Nanobody substitutions against cell division protein ZapA

The surface of interest on ZapA, a cell division protein from Peptoniphilus, is mostly helical, with a few loop residues, and mixes charged, polar and nonpolar side chains. The binder is a 122-residue nanobody (VHH). Every complex here is a computed model, so the structures and binding outcomes are predictions, not measurements.

Target sequence: MAKFKFRDNTLKLDIEDKVYNIDISNFEQSEKLLTIAKDAMEIGDKGNSEKTVETMLMMIQDAIDTILGNGATEEIFKDRKVNLLDLLDLLAYITEEITEFRSNKLERIYSVNRKNELAD

Starting binder: QVQLVETGGGLVQAGGSLRLSCAASGNIAGVKIYGWYRQAPGKQRELVAAIRKGGNTVYADSVQGRFTISRDNAKNAVYLQMNSLTPEDTAVYFCNALEKLNGEILDYEEYWGQGTQVTVSS

Predicted starting complex, target first:
Amino acid sequence: MAKFKFRDNTLKLDIEDKVYNIDISNFEQSEKLLTIAKDAMEIGDKGNSEKTVETMLMMIQDAIDTILGNGATEEIFKDRKVNLLDLLDLLAYITEEITEFRSNKLERIYSVNRKNELAD
Amino acid sequence: QVQLVETGGGLVQAGGSLRLSCAASGNIAGVKIYGWYRQAPGKQRELVAAIRKGGNTVYADSVQGRFTISRDNAKNAVYLQMNSLTPEDTAVYFCNALEKLNGEILDYEEYWGQGTQVTVSS
């Protein structure tokens, strides 16, 4: 008996014992989120001579909140001072997880198409 | 074309309080970061406080515990409550806004107010 059930396209990340959900049901949106993360890491790497360090850190936090949801960095850093190395570590983690989740979703789609092709 | 209008400056005795207000007007897509800066005569402009749209704040060490930054996103406004003022707080205070264009992190527009004088007499 064949059954079909829609899969959960939400990426769940456990960051400092809190769970954050990223909706990547749209591949265009996942590309946008990855671009945001990479741009934020570039700010951390190169700096911006026209902005204070505090403002640069706030821009990176804004990028992470855009990816994880409003208030995410305030919650993640509630018991620790915001710093550049932690922000870059977090961005690297997020980037890796989005990339891997997207790759796994593509493999499932390919598997379904392959079954349809072999039915003949 | 965001324009920033500061109000609330003035003369106050040491130990007193002032509340600065800054309203952003024009075609505002969304201010992500508001800041208050100050500049005393002959000194570099320095960050006093900043606040992100999510509410997260940062303060200069010299004002920590005495000043409170807040924002009202519905009114596109930012405020600075200044308590326990000392003559060292005398400066022109500037409102700053970073507006994000099209959701891109590296494409911020920066706006400055014209400044409001705060004078604390001993």
């Amino acid at each position: 008996m064949a059954k079909f059930k829609f899969r959960d396209n939400t990426l769940k990340l456990d960051i400092e014992d809190k769970v954050y959900n990223i909706d990547i049901s749209n591949f265009e949106q996942s590309e946008k989120l990855l671009t945001i993360a990479k741009d934020a890491m570039e700010i951390g790497d190169k700096g911006n001579s026209e902005k204070t360090v505090e403002t640069m850190l706030m821009m990176i936090q804004d990028a992470i909140d855009t990816i994880l949801g409003n208030g995410a960095t305030e919650e993640i850093f509630k018991d620790r001072k915001v710093n550049l190395l932690d922000l870059l570590d977090l961005l690297a983690y997020i980037t890796e997880e989005i990339t891997e989740f997207r790759s796994n979703k593509l493999e499932r789609i390919y598997s379904v198409n392959r079954k349809n092709e072999l039915a003949d | 074309q965001v324009q920033l209008v500061e109000t609330g400056g003035g003369l106050v005795q040491a130990g007193g309080s002032l509340r600065l207000s800054c309203a952003a007007s024009g075609n505002i897509a969304g201010v992500k970061i508001y800041g208050w800066y100050r500049q005393a005569p002959g000194k570099q402009r320095e960050l006093v406080a900043a606040i992100r749209k999510g509410g997260n704040t940062v303060y200069a060490d010299s004002v920590q515990g005495r000043f409170t930054i807040s924002r009202d996103n519905a009114k596109n406004a930012v405020y600075l409550q200044m308590n326990s003022l000392t003559p060292e707080d005398t400066a022109v205070y500037f409102c700053n806004a970073l507006e994000k264009l099209n959701g891109e992190i590296l494409d911020y527009e920066e706006y400055w107010g014209q400044g409001t004088q705060v004078t604390v007499s001993s």

Numbering is sequential along each chain and follows no antibody scheme. All substitutions are in the binder, and each mutant is built on and compared with the incumbent, the best design so far.

Mutant 1. R52K exchanges a CDR2 arginine for lysine. The starting binder cannot be placed reliably on the target, so the arginine has no known partners. The prediction for R52K: a worse binder. The mutant's placement is also uncertain. Since the charge is preserved, arginine's reach or hydrogen-bonding capacity may be what matters, and R52 stays.

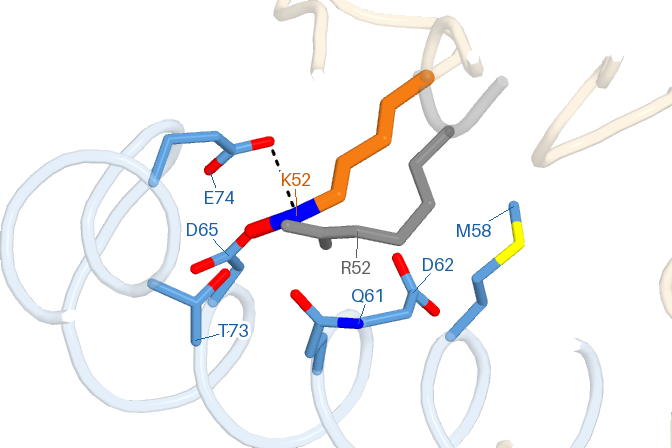
R52K with target M58, Q61, D62, D65, T73 and E74, showing the old side chain in gray, the new one in orange and target residues in blue. Each close-up shows one of several predicted models, with close polar atoms joined by dashes; the description keeps to bonds found in a majority of the models.

Mutant 2. L106F puts an aromatic ring in place of a CDR3 leucine whose contacts are undefined. The L106F variant's predicted engagement with the target likely remains steady. No dependable binding mode emerges to show how the ring is accommodated, and the leucine is retained.

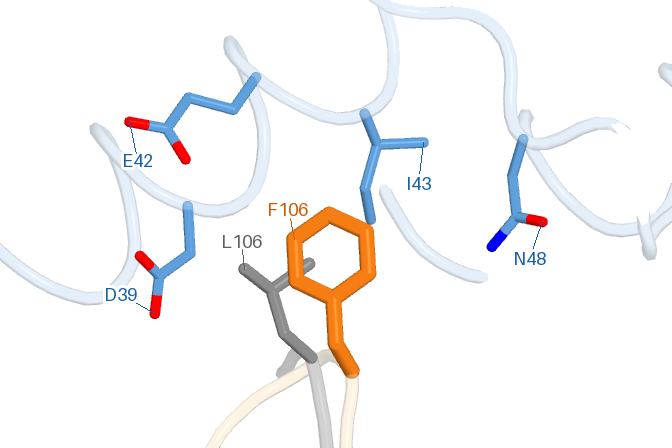
L106F with target D39, E42, I43 and N48.

Mutant 3. N56R and T57D place opposite charges side by side in CDR2, where neither original residue has an assignable partner. Introduced into this binder, the pair is predicted to be roughly neutral for binding. The complex remains unresolved, and two negligible effects cannot be told from two that cancel. Neither substitution is kept.

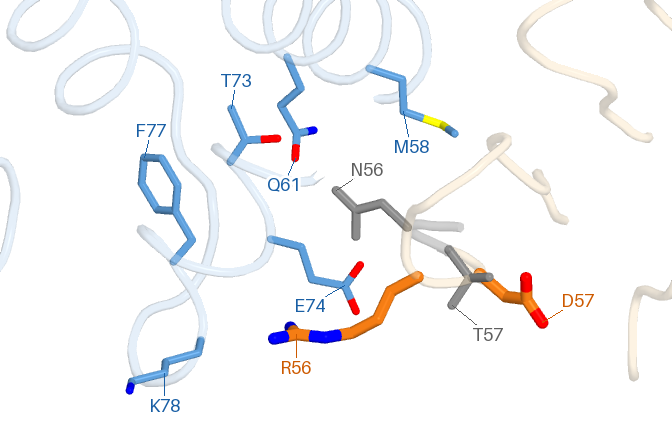
N56R and T57D with target M58, Q61, T73, E74, F77 and K78.

Mutant 4. V58L lengthens a CDR2 valine, again of unknown contacts. The resulting nanobody is computed to be a looser binder of the target than the incumbent. A compact, beta-branched side chain may fit better here, though there is no trustworthy geometry to confirm it. V58 stays.

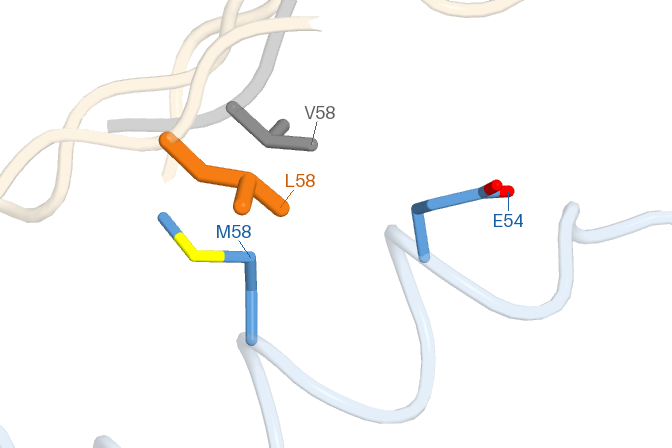
V58L with target E54 and M58.

Mutant 5. G54L adds a hydrophobic side chain to a CDR2 glycine with no established neighbors on the target. The modelled result for G54L: essentially no change in binding. The nanobody still lacks a settled position, and the leucine is not carried forward.

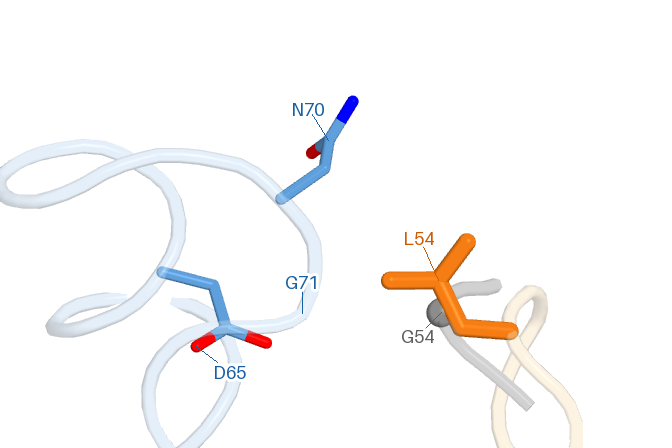
G54L with target D65, N70 and G71.

Mutant 6. L98D turns a CDR3 leucine, its partners undetermined, into a short acidic residue. In the prediction, this variant's engagement with the target likely fades. No reliable contacts explain the result, although lost nonpolar surface or a poorly accommodated charge could contribute. L98 is retained.

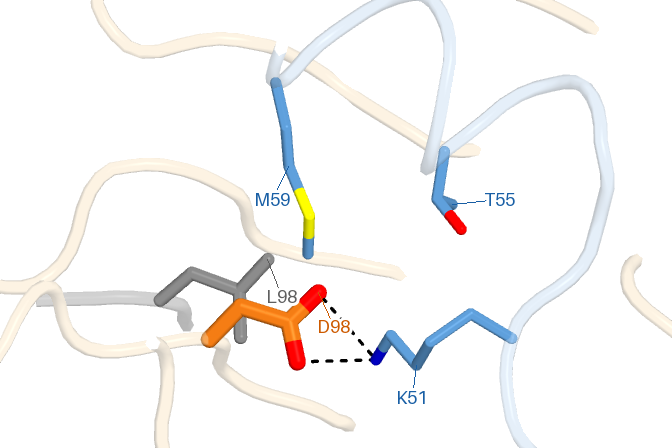
L98D with target K51, T55 and M59.

Mutant 7. A50S adds a hydroxyl in CDR2, and Y108K replaces a CDR3 aromatic ring with a flexible cation. Neither old residue has defined contacts. Together they are an expected setback for binding. With the complex still uncertain, the cost cannot be assigned to either, and the starting binder remains the incumbent.

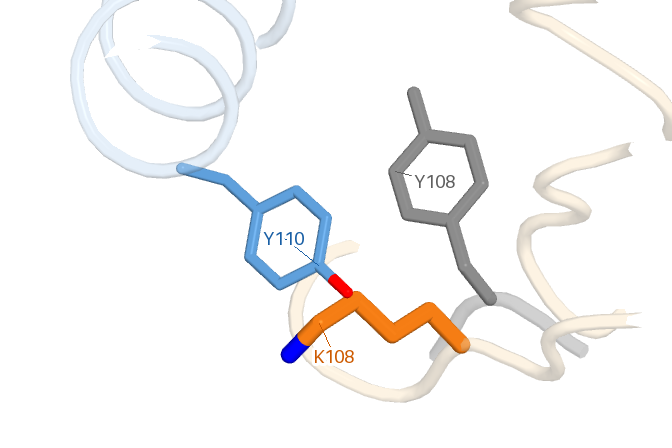
Y108K with target Y110, the old binder laid onto the new pose.

Mutant 8. Under evaluation are A50P in CDR2 and I105L in CDR3, both at positions without known contacts. The result is predicted to be a tighter binder of the target than the incumbent. The nanobody now takes up a well-defined position, with its P50 against target M58, while its L105 makes no lasting contact. Proline may stiffen the backbone and give the methionine a small nonpolar surface to rest on, but the two substitutions are not tested separately here. The double mutant becomes the incumbent.

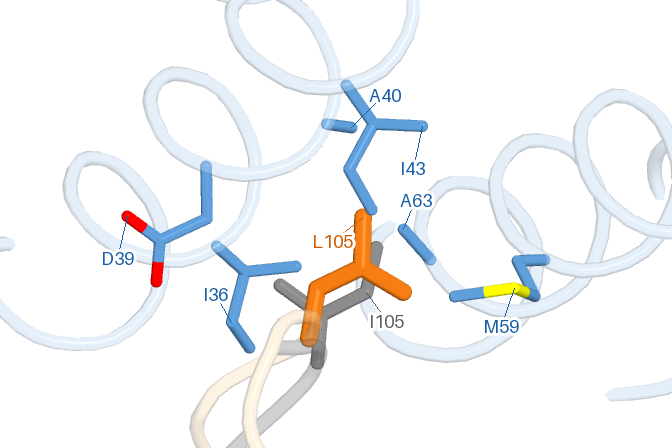
I105L with target I36, D39, A40, I43, M59 and A63.

Mutant 9. P50Y and L106Q replace the proline lying against target M58 and a CDR3 leucine lying against target D39 and I43. The prediction for the pair: a far worse binder. The defined binding mode disappears. Tyrosine may be too bulky for the proline's place, glutamine may be too polar beside target I43, or both. Neither is kept.

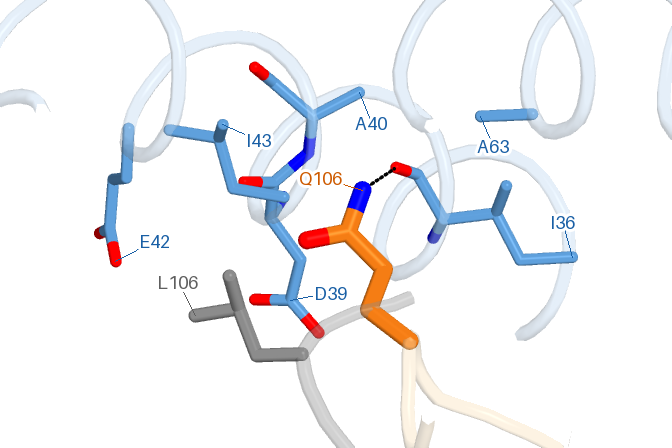
L106Q with target I36, D39, A40, E42, I43 and A63.

Mutant 10. P50G alone removes the ring that meets target M58. The P50G variant's modelled engagement with the target likely weakens. Its placement becomes unreliable. Glycine offers neither a side chain nor backbone restraint, so the result is consistent with proline contributing packing, rigidity or both. P50 stays.

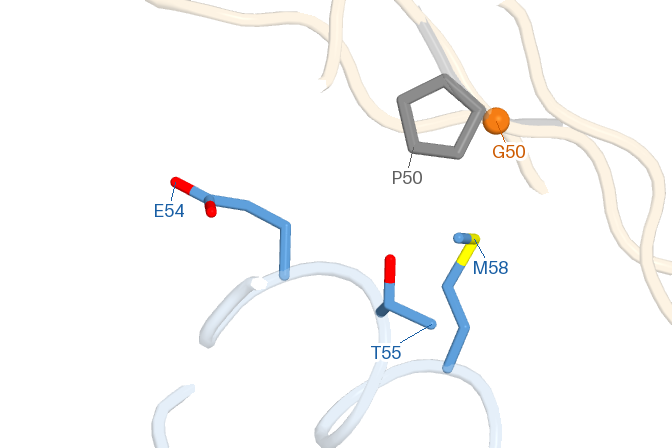
P50G with target E54, T55 and M58.

Mutant 11. T57N changes a CDR2 threonine that only grazes target M58. Introduced into this binder, T57N is a predicted setback for binding. The model no longer settles on a binding mode, which so faint a contact does not explain. The beta-branched threonine may help maintain the shape of CDR2, and it is retained.

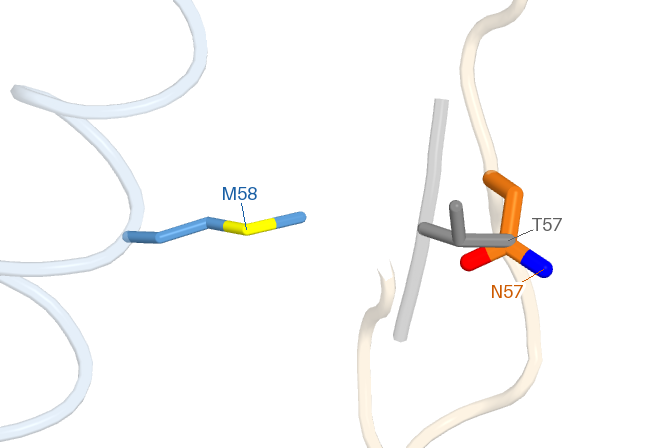
T57N with target M58, the variant laid onto the earlier design's pose.

Mutant 12. G54T gives a small polar side chain to the CDR2 glycine that just brushes target E74. The resulting nanobody is computed to bind the target more tightly than the incumbent. Binder T54 rests against target E74 and hydrogen-bonds to it. A hydroxyl is a good partner for a carboxylate, which may explain why threonine helps where leucine does not, although mutant 5 has a different, poorly placed parent. G54T is carried forward.

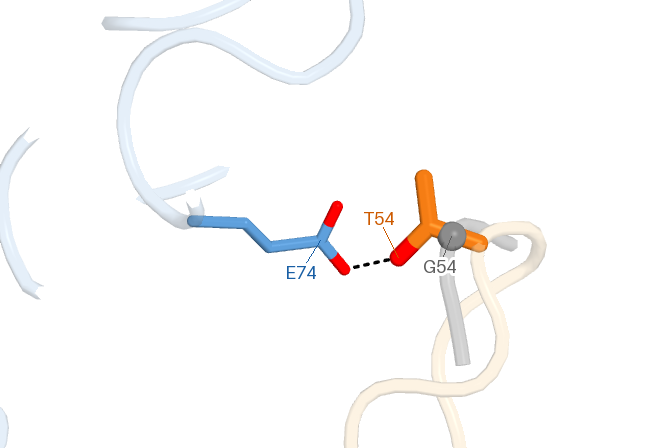
G54T with target E74.

Mutant 13. K100R replaces a CDR3 lysine that forms a salt bridge with target D62. The prediction for K100R: a better binder. Arginine keeps that bridge and adds a hydrogen bond to target T66, while binder R52 gains a salt bridge with target E74. The broad guanidinium group probably spans neighboring turns of the target helix more readily than lysine's amine. This mutant becomes the incumbent.

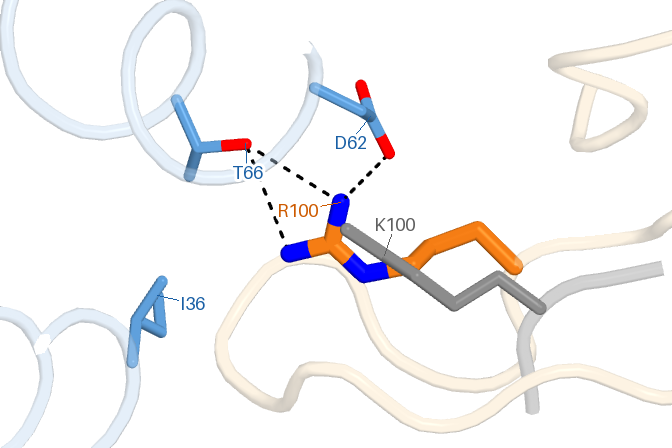
K100R with target I36, D62 and T66.

Mutant 14. N56Y installs an aromatic ring at a CDR2 asparagine that touches target E74. In the model, the N56Y variant's engagement with the target likely intensifies. The tyrosine lies across target M58, Q61, E74 and V82, and binder R52 gains a hydrogen bond to the backbone of target Q61. The flat ring plausibly covers surface beyond asparagine's reach. Size alone may not suffice, though the arginine in mutant 3 is a confounded comparison. N56Y is kept.

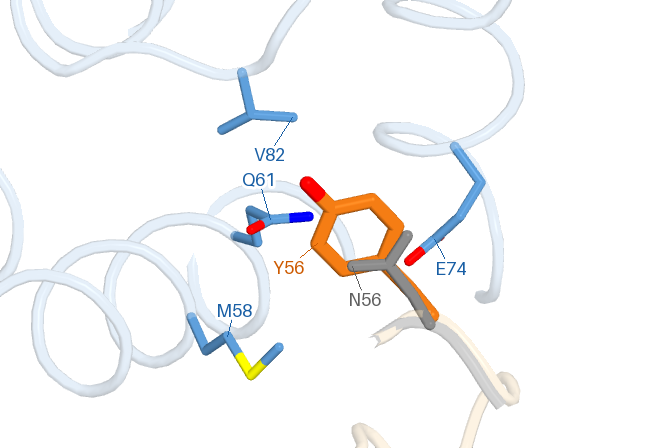
N56Y with target M58, Q61, E74 and V82.

Mutant 15. K32R changes a CDR1 lysine resting against target D62, and L105R changes a CDR3 leucine with no persistent partner. Together they are a predicted improvement for binding. Binder R32 adds a salt bridge to its contact with target D62, and binder R105 touches target T35 and pairs with target D39. Elsewhere, the backbone of binder L106 gains a hydrogen bond to target D39, while binder Y56 leaves target V82. Better matching of the acidic surface is the likely reason, though neither arginine can be credited alone. Both enter the incumbent.

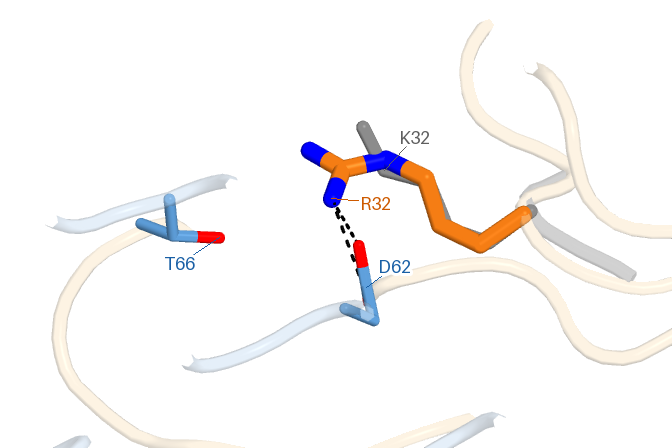
K32R with target D62 and T66.

Mutant 16. L98G and Y108F are evaluated together in CDR3. The leucine leans on target K51, and the tyrosine sits against target M59 and hydrogen-bonds to target D62. The result is predicted to be a far looser binder than the incumbent. The nanobody shifts, and its G98 has no stable contact. Binder F108 touches target M59 and D62 and makes a backbone hydrogen bond to target K51, but the hydrogen bond to target D62 is gone. Binder R32, I33 and L47 lose their packing against target D62, M59 and T52, respectively. The leucine side chain, the tyrosine hydroxyl or both may hold the wider interface in register. Neither substitution is kept.

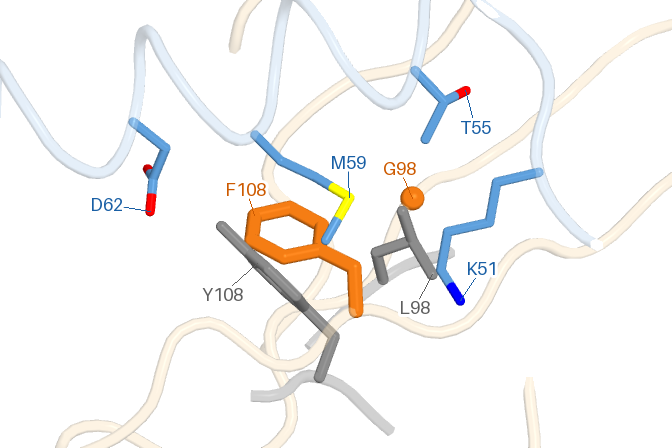
Y108F and L98G with target K51, T55, M59 and D62.

Mutant 17. T54Y enlarges the threonine hydrogen-bonded to target E74, and Y108M replaces the tyrosine that engages target M59 and D62. The computed result for the pair: a far worse binder. Binder Y54 touches and hydrogen-bonds to target N70 instead of E74. Binder M108 lies against target M59 and D62 without a hydrogen bond, and binder E110 loses its salt bridge with target K51. The new contacts apparently fail to replace those made with charged partners. Losing the Y108 hydroxyl is a suspect shared with mutant 16, but neither mutant isolates it. The incumbent stands.

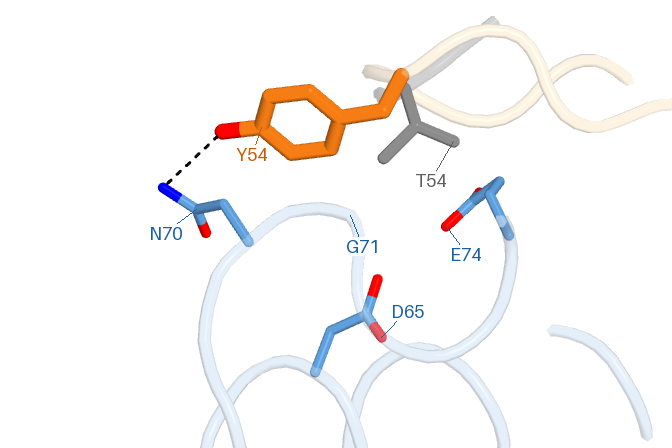
T54Y with target D65, N70, G71 and E74.

Mutant 18. R52S shortens a CDR2 arginine that runs along target M58 and Q61, forms salt bridges with target D65 and E74, and hydrogen-bonds to target T73 and the backbone of target Q61. The R52S variant's predicted engagement with the target likely fades. Serine only skims target M58. Binder T54 also loses its packing against target E74, although binder Y56 regains target V82. Taken with R52K, this suggests that the position needs arginine's combination of length, charge and hydrogen-bond donors. R52 stays.

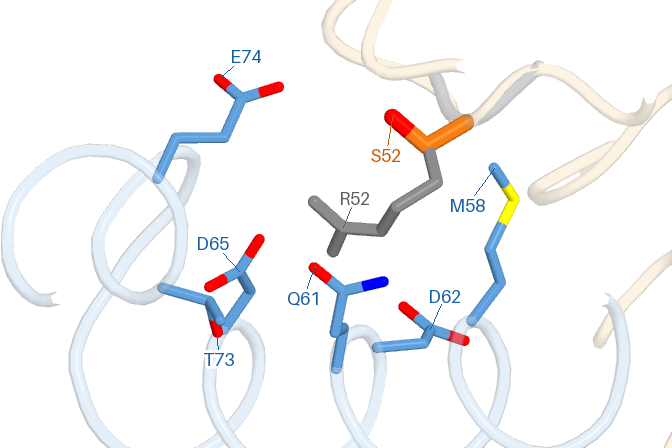
R52S with target M58, Q61, D62, D65, T73 and E74.

The best design overall is mutant 15, which carries K32R, A50P, G54T, N56Y, K100R and I105R relative to the start. It is predicted to bind far better than the starting nanobody, and its interface is modelled with confidence.

Final binder: QVQLVETGGGLVQAGGSLRLSCAASGNIAGVRIYGWYRQAPGKQRELVAPIRKTGYTVYADSVQGRFTISRDNAKNAVYLQMNSLTPEDTAVYFCNALERLNGERLDYEEYWGQGTQVTVSS

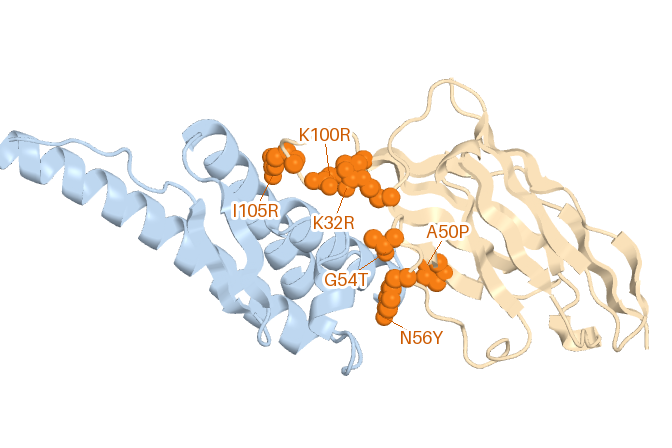
The whole final complex, with the target in pale blue, the binder in pale orange and the side chains that differ from the start as orange spheres.

Against this surface, the predictions favor arginines and hydrogen-bond donors facing the target's acidic residues. Binder R52 serves target D65 and E74, binder R32 and R100 converge on target D62, and binder R105 meets target D39. Arginine outperforms lysine in the isolated comparisons at binder positions 52 and 100. A small hydroxyl-bearing residue at binder position 54 suits target E74, and tyrosine at binder position 108 both bonds to target D62 and covers target M59.

The predictions also favor close packing around target M58, supplied by binder I33, a compact proline at position 50 and an aromatic ring at position 56. They support keeping binder T57, V58 and L98 and, less certainly, L106 and Y108, whose unfavorable replacements all come paired with another substitution. The binder changes to avoid are shortening R52, putting glycine at position 50 or an acid at position 98, and assuming that a residue with little target contact, such as T57, is free to vary.